The target was heme oxygenase from Alcaligenaceae, with the sequence: MENFLNPPDTLRSVLRAHVWPLHQQLDQSPTLQALTQPDLDAPTYARALSNFHIAYQHIEPGLIALEQSIEQPVLPAYQPRLPHIRKEYVMFNNSDSDLAEPGAALPPMPAFLCPLSAYLGGRYVLEGASQGTPYVIRALRNHHPAWPLHPEGYWQTLLTQVPAWRQLCHLLDTPQHDRPVTLSELKHGATWVFESFIASLTPSTRH

The starting binder was a nanobody: QVQLQESGGGLVQAGGSLRLSCAASGNISRKDSMGWYRQAPGKEREFVAAINSNGITGYADSVKGRFTISRDNAKNTVYLQMNSLKPEDTAVYYCASIQSQYWGQGTQVTVSS

Computed backbone of the complex, before any changes:
Amino acid sequence: MENFLNPPDTLRSVLRAHVWPLHQQLDQSPTLQALTQPDLDAPTYARALSNFHIAYQHIEPGLIALEQSIEQPVLPAYQPRLPHIRKEYVMFNNSDSDLAEPGAALPPMPAFLCPLSAYLGGRYVLEGASQGTPYVIRALRNHHPAWPLHPEGYWQTLLTQVPAWRQLCHLLDTPQHDRPVTLSELKHGATWVFESFIASLTPSTRH
Amino acid sequence: QVQLQESGGGLVQAGGSLRLSCAASGNISRKDSMGWYRQAPGKEREFVAAINSNGITGYADSVKGRFTISRDNAKNTVYLQMNSLKPEDTAVYYCASIQSQYWGQGTQVTVSS
């Protein structure tokens, strides 16, 4: 018997194809494109960090709740990015009180029927972000050598997640016999996280 | 014109202490964060410590607990107190204004075993 997931299709390959348009939309955001430009200035960088804070503040409580509902761990524990964004942000002479809170325009967390599947989908997006991080760090160091890239900051935290990304990819490439992963909830968890980032990094239109 | 001038470097035995100073002249904003960086021969420049205008600090893991950054806004001066020095701390130490990207010329610190 054959199905969509059997060969050459893995859960990972199907998920990657499903979220590809969202990945392209996020990559084209002015916020992300600015990070590697030589003319990036300090106010623009601080604003980007604030927008990341909005995204993570919206996503992380729900993701951690999904993690806690999973009885046996399947990945290294999720490491919250919020405190590490704060460490980057305050070095640009802003206070924690200047960080924005999530707005009502962000996509609400769906009522997921399979917490494991939604969690893995969400982690796919969050740990996948580490793949571009070395490029961003190099651009920031080359163009802005006095910007500290705090050792306990956001970018360095993303670099530490490569093992979690590798374990996730292995899990999604391997048939799931004793803990079935539903493809629809995997896709939905990933979509929710991508859409939350897109909304957070796209400024509100003005009139 | 903005100038940053480091002082206080020198030769010290392992386990010893030094205090670096960075005096700013010109119109460096008191709102700029200030930092210390170091570069050993043949290595890339690395972050050591930073302090923002409100006194919040950050440190590289390799110096945490041994180094303390401070600033005196009245003197427009930033300090790096370096205790429990190790041979691995040997480098040229640079002061920088972080947002504005001004750099000092550096001061040599040499820690002998």

The site lay mainly on two target loops, around V90 to F92 and H144 to E152. The binder's CDR1 and CDR2 met the first, its framework met the second, and CDR3 reached both. All structures and outcomes here were computed, and none was measured in an assay. Numbering is sequential along each chain, not by an antibody scheme. Each mutant changed the best binder so far, called the template, and was compared with it.

## Mutant 1

The predicted effect of Y to P at position 59 and I to E at position 98 was much weaker binding. No reliable complex emerged. In CDR3, I98 had rested against the target's W147 and P148, a nonpolar surface that probably disfavored a carboxylate. Proline may also have distorted CDR2.

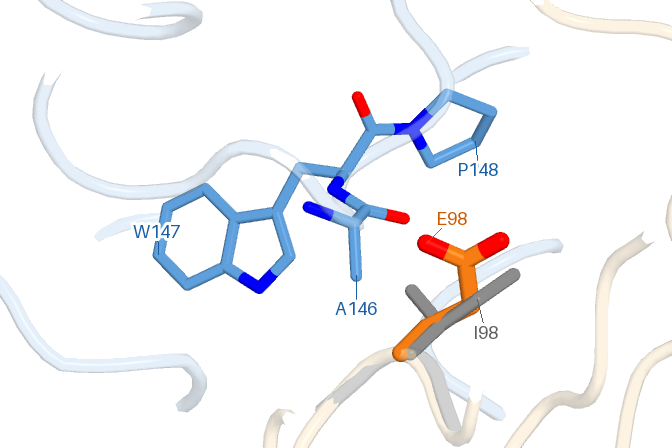
I to E at position 98, overlaid on the template's pose, with the old side chain gray, the new orange and target A146, W147 and P148 blue. In every panel, a dashed line is a polar contact in that particular model; a bond that most other predictions lack is treated as absent in the text.

## Mutant 2

For S to T at position 33, G to R at position 58 and I to T at position 98, predicted binding was far lower. The pose became uncertain. S33 in CDR1 had hydrogen-bonded to the backbone of target M91. Threonine retained a hydroxyl there, but at 98 offered less nonpolar surface than isoleucine.

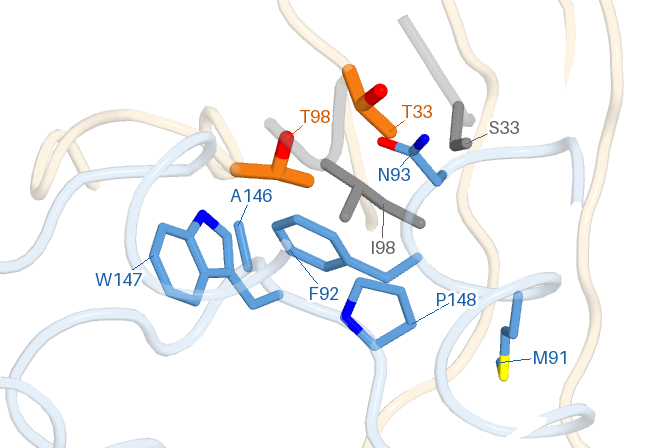
Threonines replacing S33 and I98, with target M91, F92, W147 and P148.

## Mutant 3

Modelled with the target, the mutant carrying S to D at position 33 and G to K at position 58 seemed a much weaker binder. It found no dependable pose. Both changes put charge near target M91, and aspartate normally cannot donate a hydrogen bond as serine can.

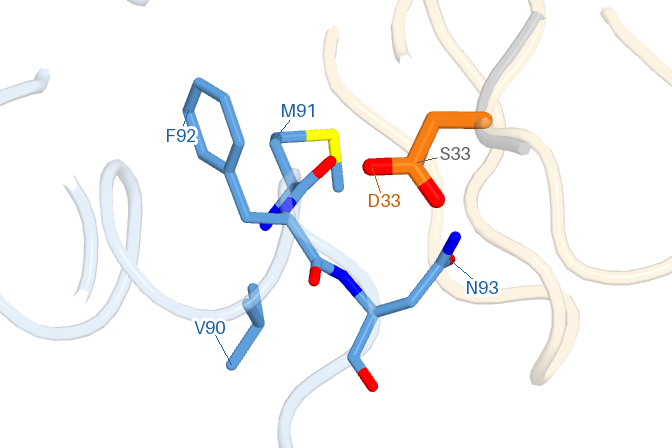
S to D at position 33, overlaid on the template's pose beside target V90 to N93.

## Mutant 4

Y to I at position 59 and Q to R at position 101 were predicted to worsen binding. In CDR3, R101 formed hydrogen bonds to target H144 and the L40 backbone, but lost glutamine's packing against H144, A146 and W147. That exchange may have been unfavorable, although I59, which only grazed target P151, could also have contributed.

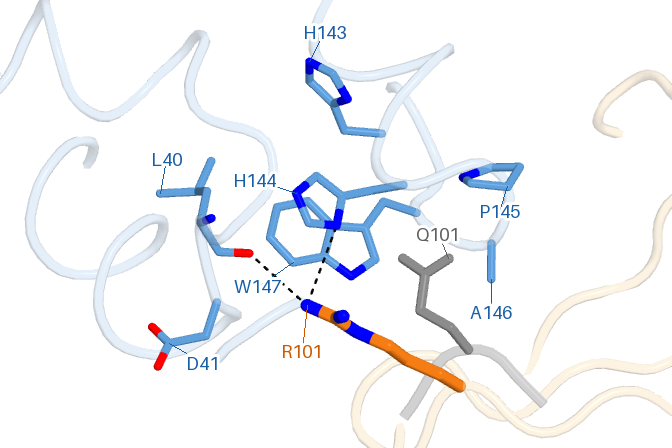
Q to R at position 101, with target L40, H144, A146 and W147.

## Mutant 5

In silico, affinity declined with I to L at both positions 56 and 98. L56 in CDR2 still packed against target V90. L98 kept its backbone hydrogen bond to target W147 but no longer packed against it, suggesting that side-chain branching mattered. A new bond from the binder's Q99 to the target's F92 backbone evidently did not compensate.

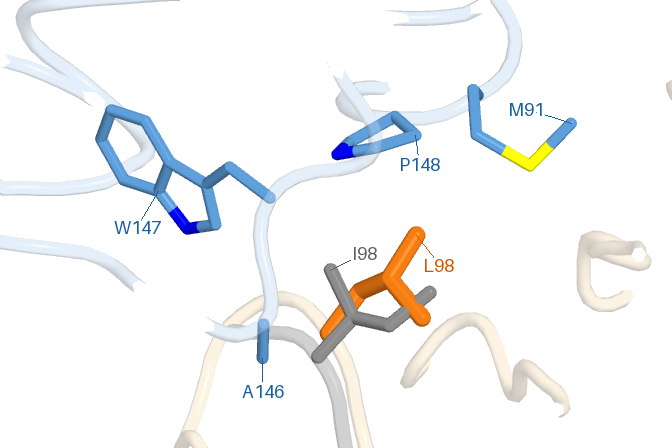
I to L at position 98, with target M91, W147 and P148.

## Mutant 6

With G to F at position 58 and Y to F at position 59, the binder was expected to bind more tightly. Glycine had scarcely reached the target, whereas F58 lay against its V90, M91 and H150. Since F59 remained peripheral, the ring at 58 was the likelier source of the gain. Both changes entered the template.

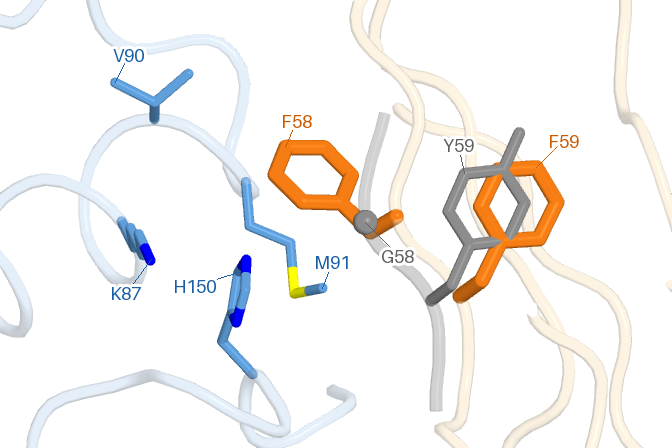
Phenylalanines replacing G58 and Y59, with target V90, M91 and H150.

## Mutant 7

S to R at position 33 and I to V at position 98 greatly weakened modelled binding. No credible pose remained. In the new template, S33 also bonded to target N93, and I98 also packed against target F92. Arginine may have crowded the first site while valine underfilled the second.

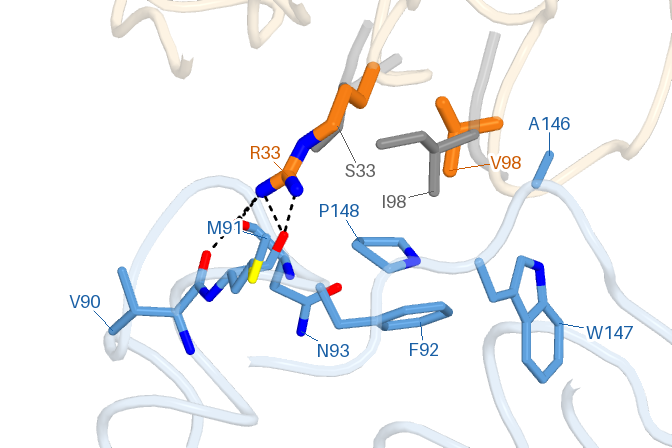
S to R at position 33 and I to V at position 98, with target M91, N93 and W147.

## Mutant 8

For F to I at position 59 and I to P at position 98, computed binding fell sharply. The complex was poorly defined. Proline lacks an amide hydrogen and constrains the chain, either of which could have disrupted the backbone bond from position 98 to target W147.

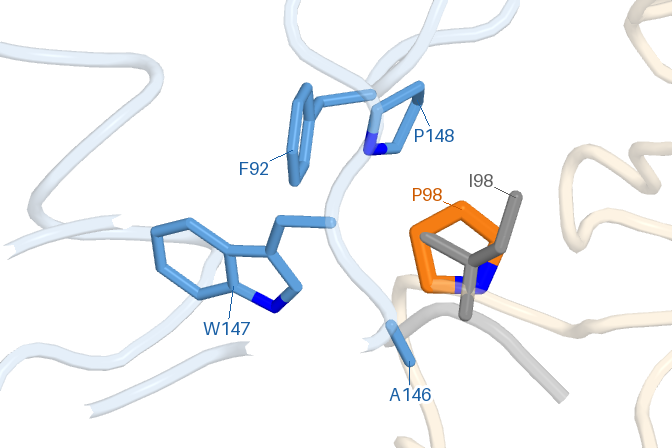
I to P at position 98, with target F92, W147 and P148.

## Mutant 9

The mutant with S to V at position 33, F to M at position 58 and I to F at position 98 appeared a far weaker binder in the model. Its placement was unreliable. All the new residues were hydrophobic, but valine removed a bonding hydroxyl, and the others reshaped surfaces that had packed against the target.

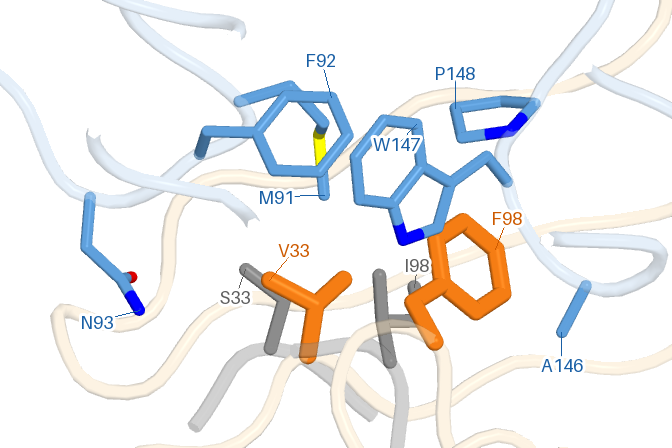
S to V at position 33 and I to F at position 98, with target M91, F92 and W147.

## Mutant 10

Much worse binding was the predicted result of F to R at position 58 and I to T at position 98. No pose could be trusted. Charge replaced the ring over target V90 and M91, and a smaller, polar residue faced W147, presumably eroding hydrophobic packing on both target loops.

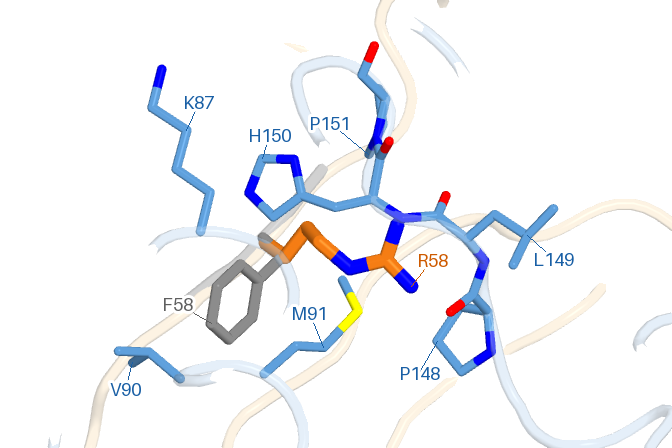
F to R at position 58, overlaid on the template's pose near target V90, M91 and H150.

## Mutant 11

I to M at position 56 and Q to W at position 101 sharply reduced computed affinity. The binder lacked a convincing pose. Q101 had hydrogen-bonded to target H144 while packing against H144, A146 and W147, an arrangement perhaps unsuited to a rigid indole. Methionine may also have fitted target V90 less well.

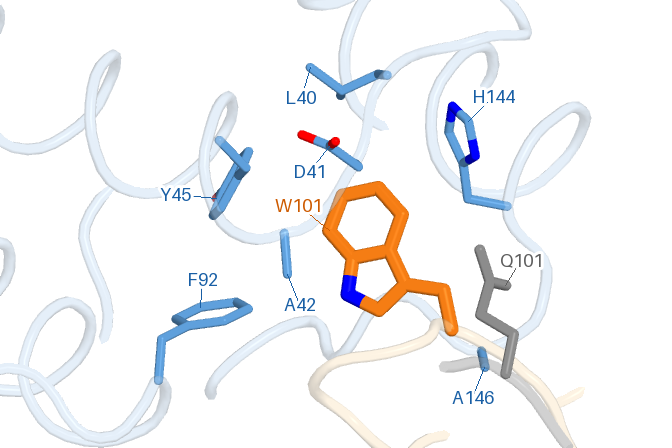
Q to W at position 101, with target L40, F92, H144 and A146.

## Mutant 12

With N to V at position 52, F to T at position 58 and Q to Y at position 101, much looser binding was expected. The orientation was uncertain. Valine could not reproduce the bond from N52 in CDR2 to the target's V90 backbone, threonine offered little of F58's surface, and tyrosine added bulk near target H144.

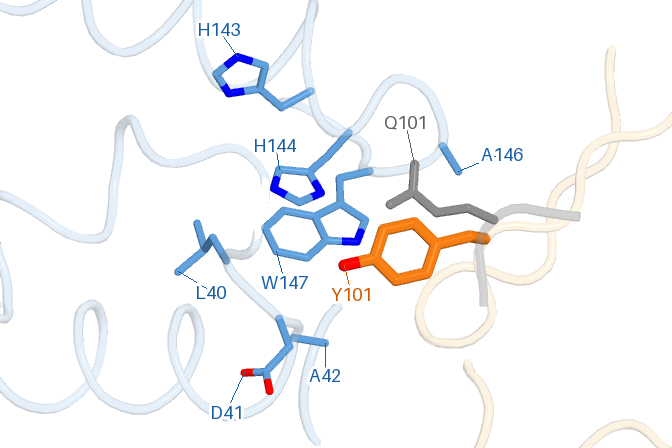
Q to Y at position 101, with target H144, A146 and W147.

## Mutant 13

The predicted effect of S to E at position 53 and N to G at position 54 was stronger binding. S53's hydrogen bonds to target N93 disappeared, and both new CDR2 residues merely brushed target N94, so their own contacts did not explain the gain. Elsewhere, the binder's S33 and N52 gained packing against target M91, and F58 against P148, suggesting that the interface had resettled. Both changes were carried forward.

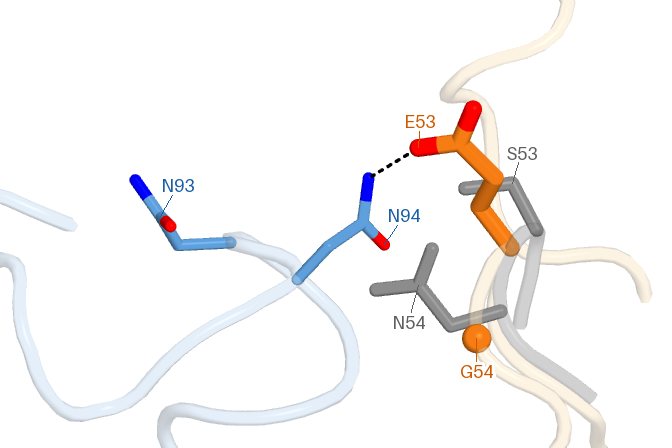
S to E at position 53 and N to G at position 54, with target N93 and N94.

## Mutant 14

For K to Y at position 31, E to P at position 53 and Q to Y at position 101, predicted binding was much lower. No firm pose was obtained. K31 in CDR1 had bonded to target N94 through its backbone, which tyrosine could in principle preserve. A stiffened CDR2 or the ring at 101 seemed likelier causes.

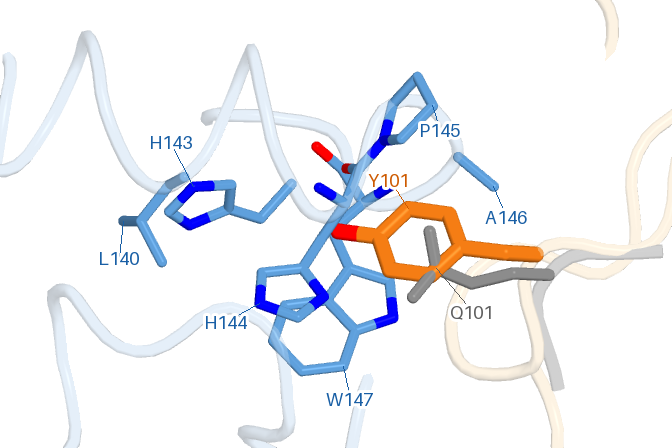
Q to Y at position 101, overlaid on the template's pose beside target H144 to W147.

## Mutant 15

Modelling suggested a far weaker binder after E to S at position 53, F to R at position 58 and I to L at position 98. The pose was doubtful. Serine had been accommodated earlier, pointing instead to the loss of F58's packing against target M91, P148, H150 and P151, or to leucine's fit at W147.

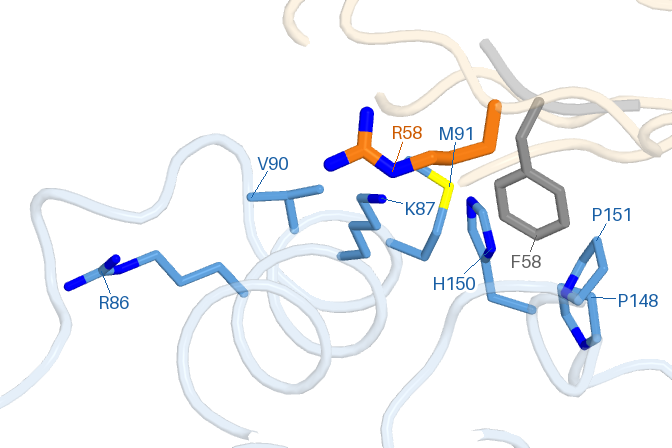
F to R at position 58, with target M91, P148, H150 and P151.

## Mutant 16

K to S at position 31 and Q to L at position 101 made predicted binding much worse. No reliable arrangement was found. Leucine approximated glutamine's size but could not hydrogen-bond to target H144, a plausible cost, although the change in CDR1 could not be excluded.

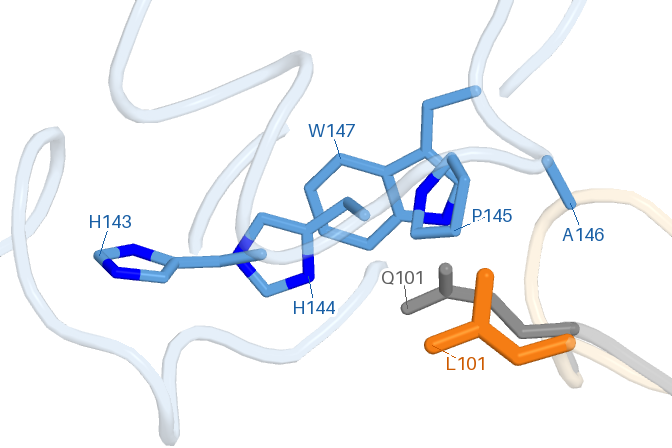
Q to L at position 101, overlaid on the template's pose near target H144, A146 and W147.

## Mutant 17

In silico, affinity improved with F to A at position 59, S to T at position 100 and Q to K at position 101. K101 bonded to target H144 and the L40 backbone, as arginine had, but also retained packing against H144 and W147, perhaps because it was slimmer. A59 only grazed target P151 and T100 made no persistent contact, though either could have acted indirectly. All three changes joined the template.

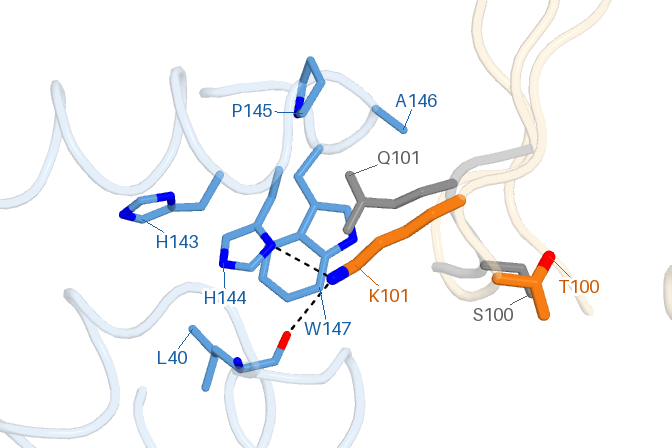
S to T at position 100 and Q to K at position 101, with target L40, H144 and W147.

## Mutant 18

With F to D at position 58 and I to Y at position 98, the binder was expected to bind far less tightly. It had no well-supported pose. Aspartate put charge on a largely nonpolar patch, and tyrosine was probably too large for isoleucine's place among target M91, F92, W147 and P148.

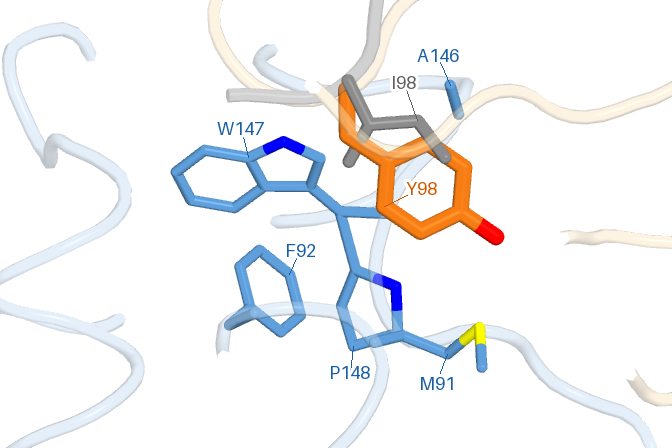
I to Y at position 98, with target M91, F92, W147 and P148.

## The final design

Mutant 17 was the best overall, with a confidently modelled interface and far stronger predicted binding than the start. It carried the new residues E53, G54, F58, A59, T100 and K101: QVQLQESGGGLVQAGGSLRLSCAASGNISRKDSMGWYRQAPGKEREFVAAINEGGITFAADSVKGRFTISRDNAKNTVYLQMNSLKPEDTAVYYCASIQTKYWGQGTQVTVSS

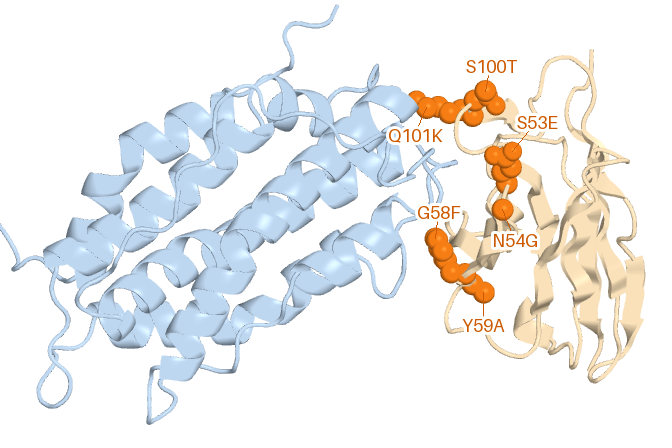
The final complex, with the target pale blue, the binder pale orange and side chains differing from the start as orange spheres.

The predictions favored hydrophobic side chains bridging the two target loops: phenylalanine at binder position 58, against V90, M91, P148, H150 and P151, and isoleucine at 98, against M91, F92, W147 and P148. At 101 they favored lysine, which both bonded to and packed against target H144. The binder's small polar S33 and N52 bonded to the target backbone at M91 and V90, while I56 covered V90. In the framework, Y37, F47 and W103 packed along target P145 to P148, and K64 formed a salt bridge with target E152.

Because changes always came in groups, individual effects remained inferences. Within that limit, the predictions argued against replacing S33 or I98, even conservatively, against charge at 58, and against aromatic or purely hydrophobic residues at 101. The peripheral positions 53, 54, 59 and 100 offered more room for variation, although mutants with proline at 53 or 59 fared poorly.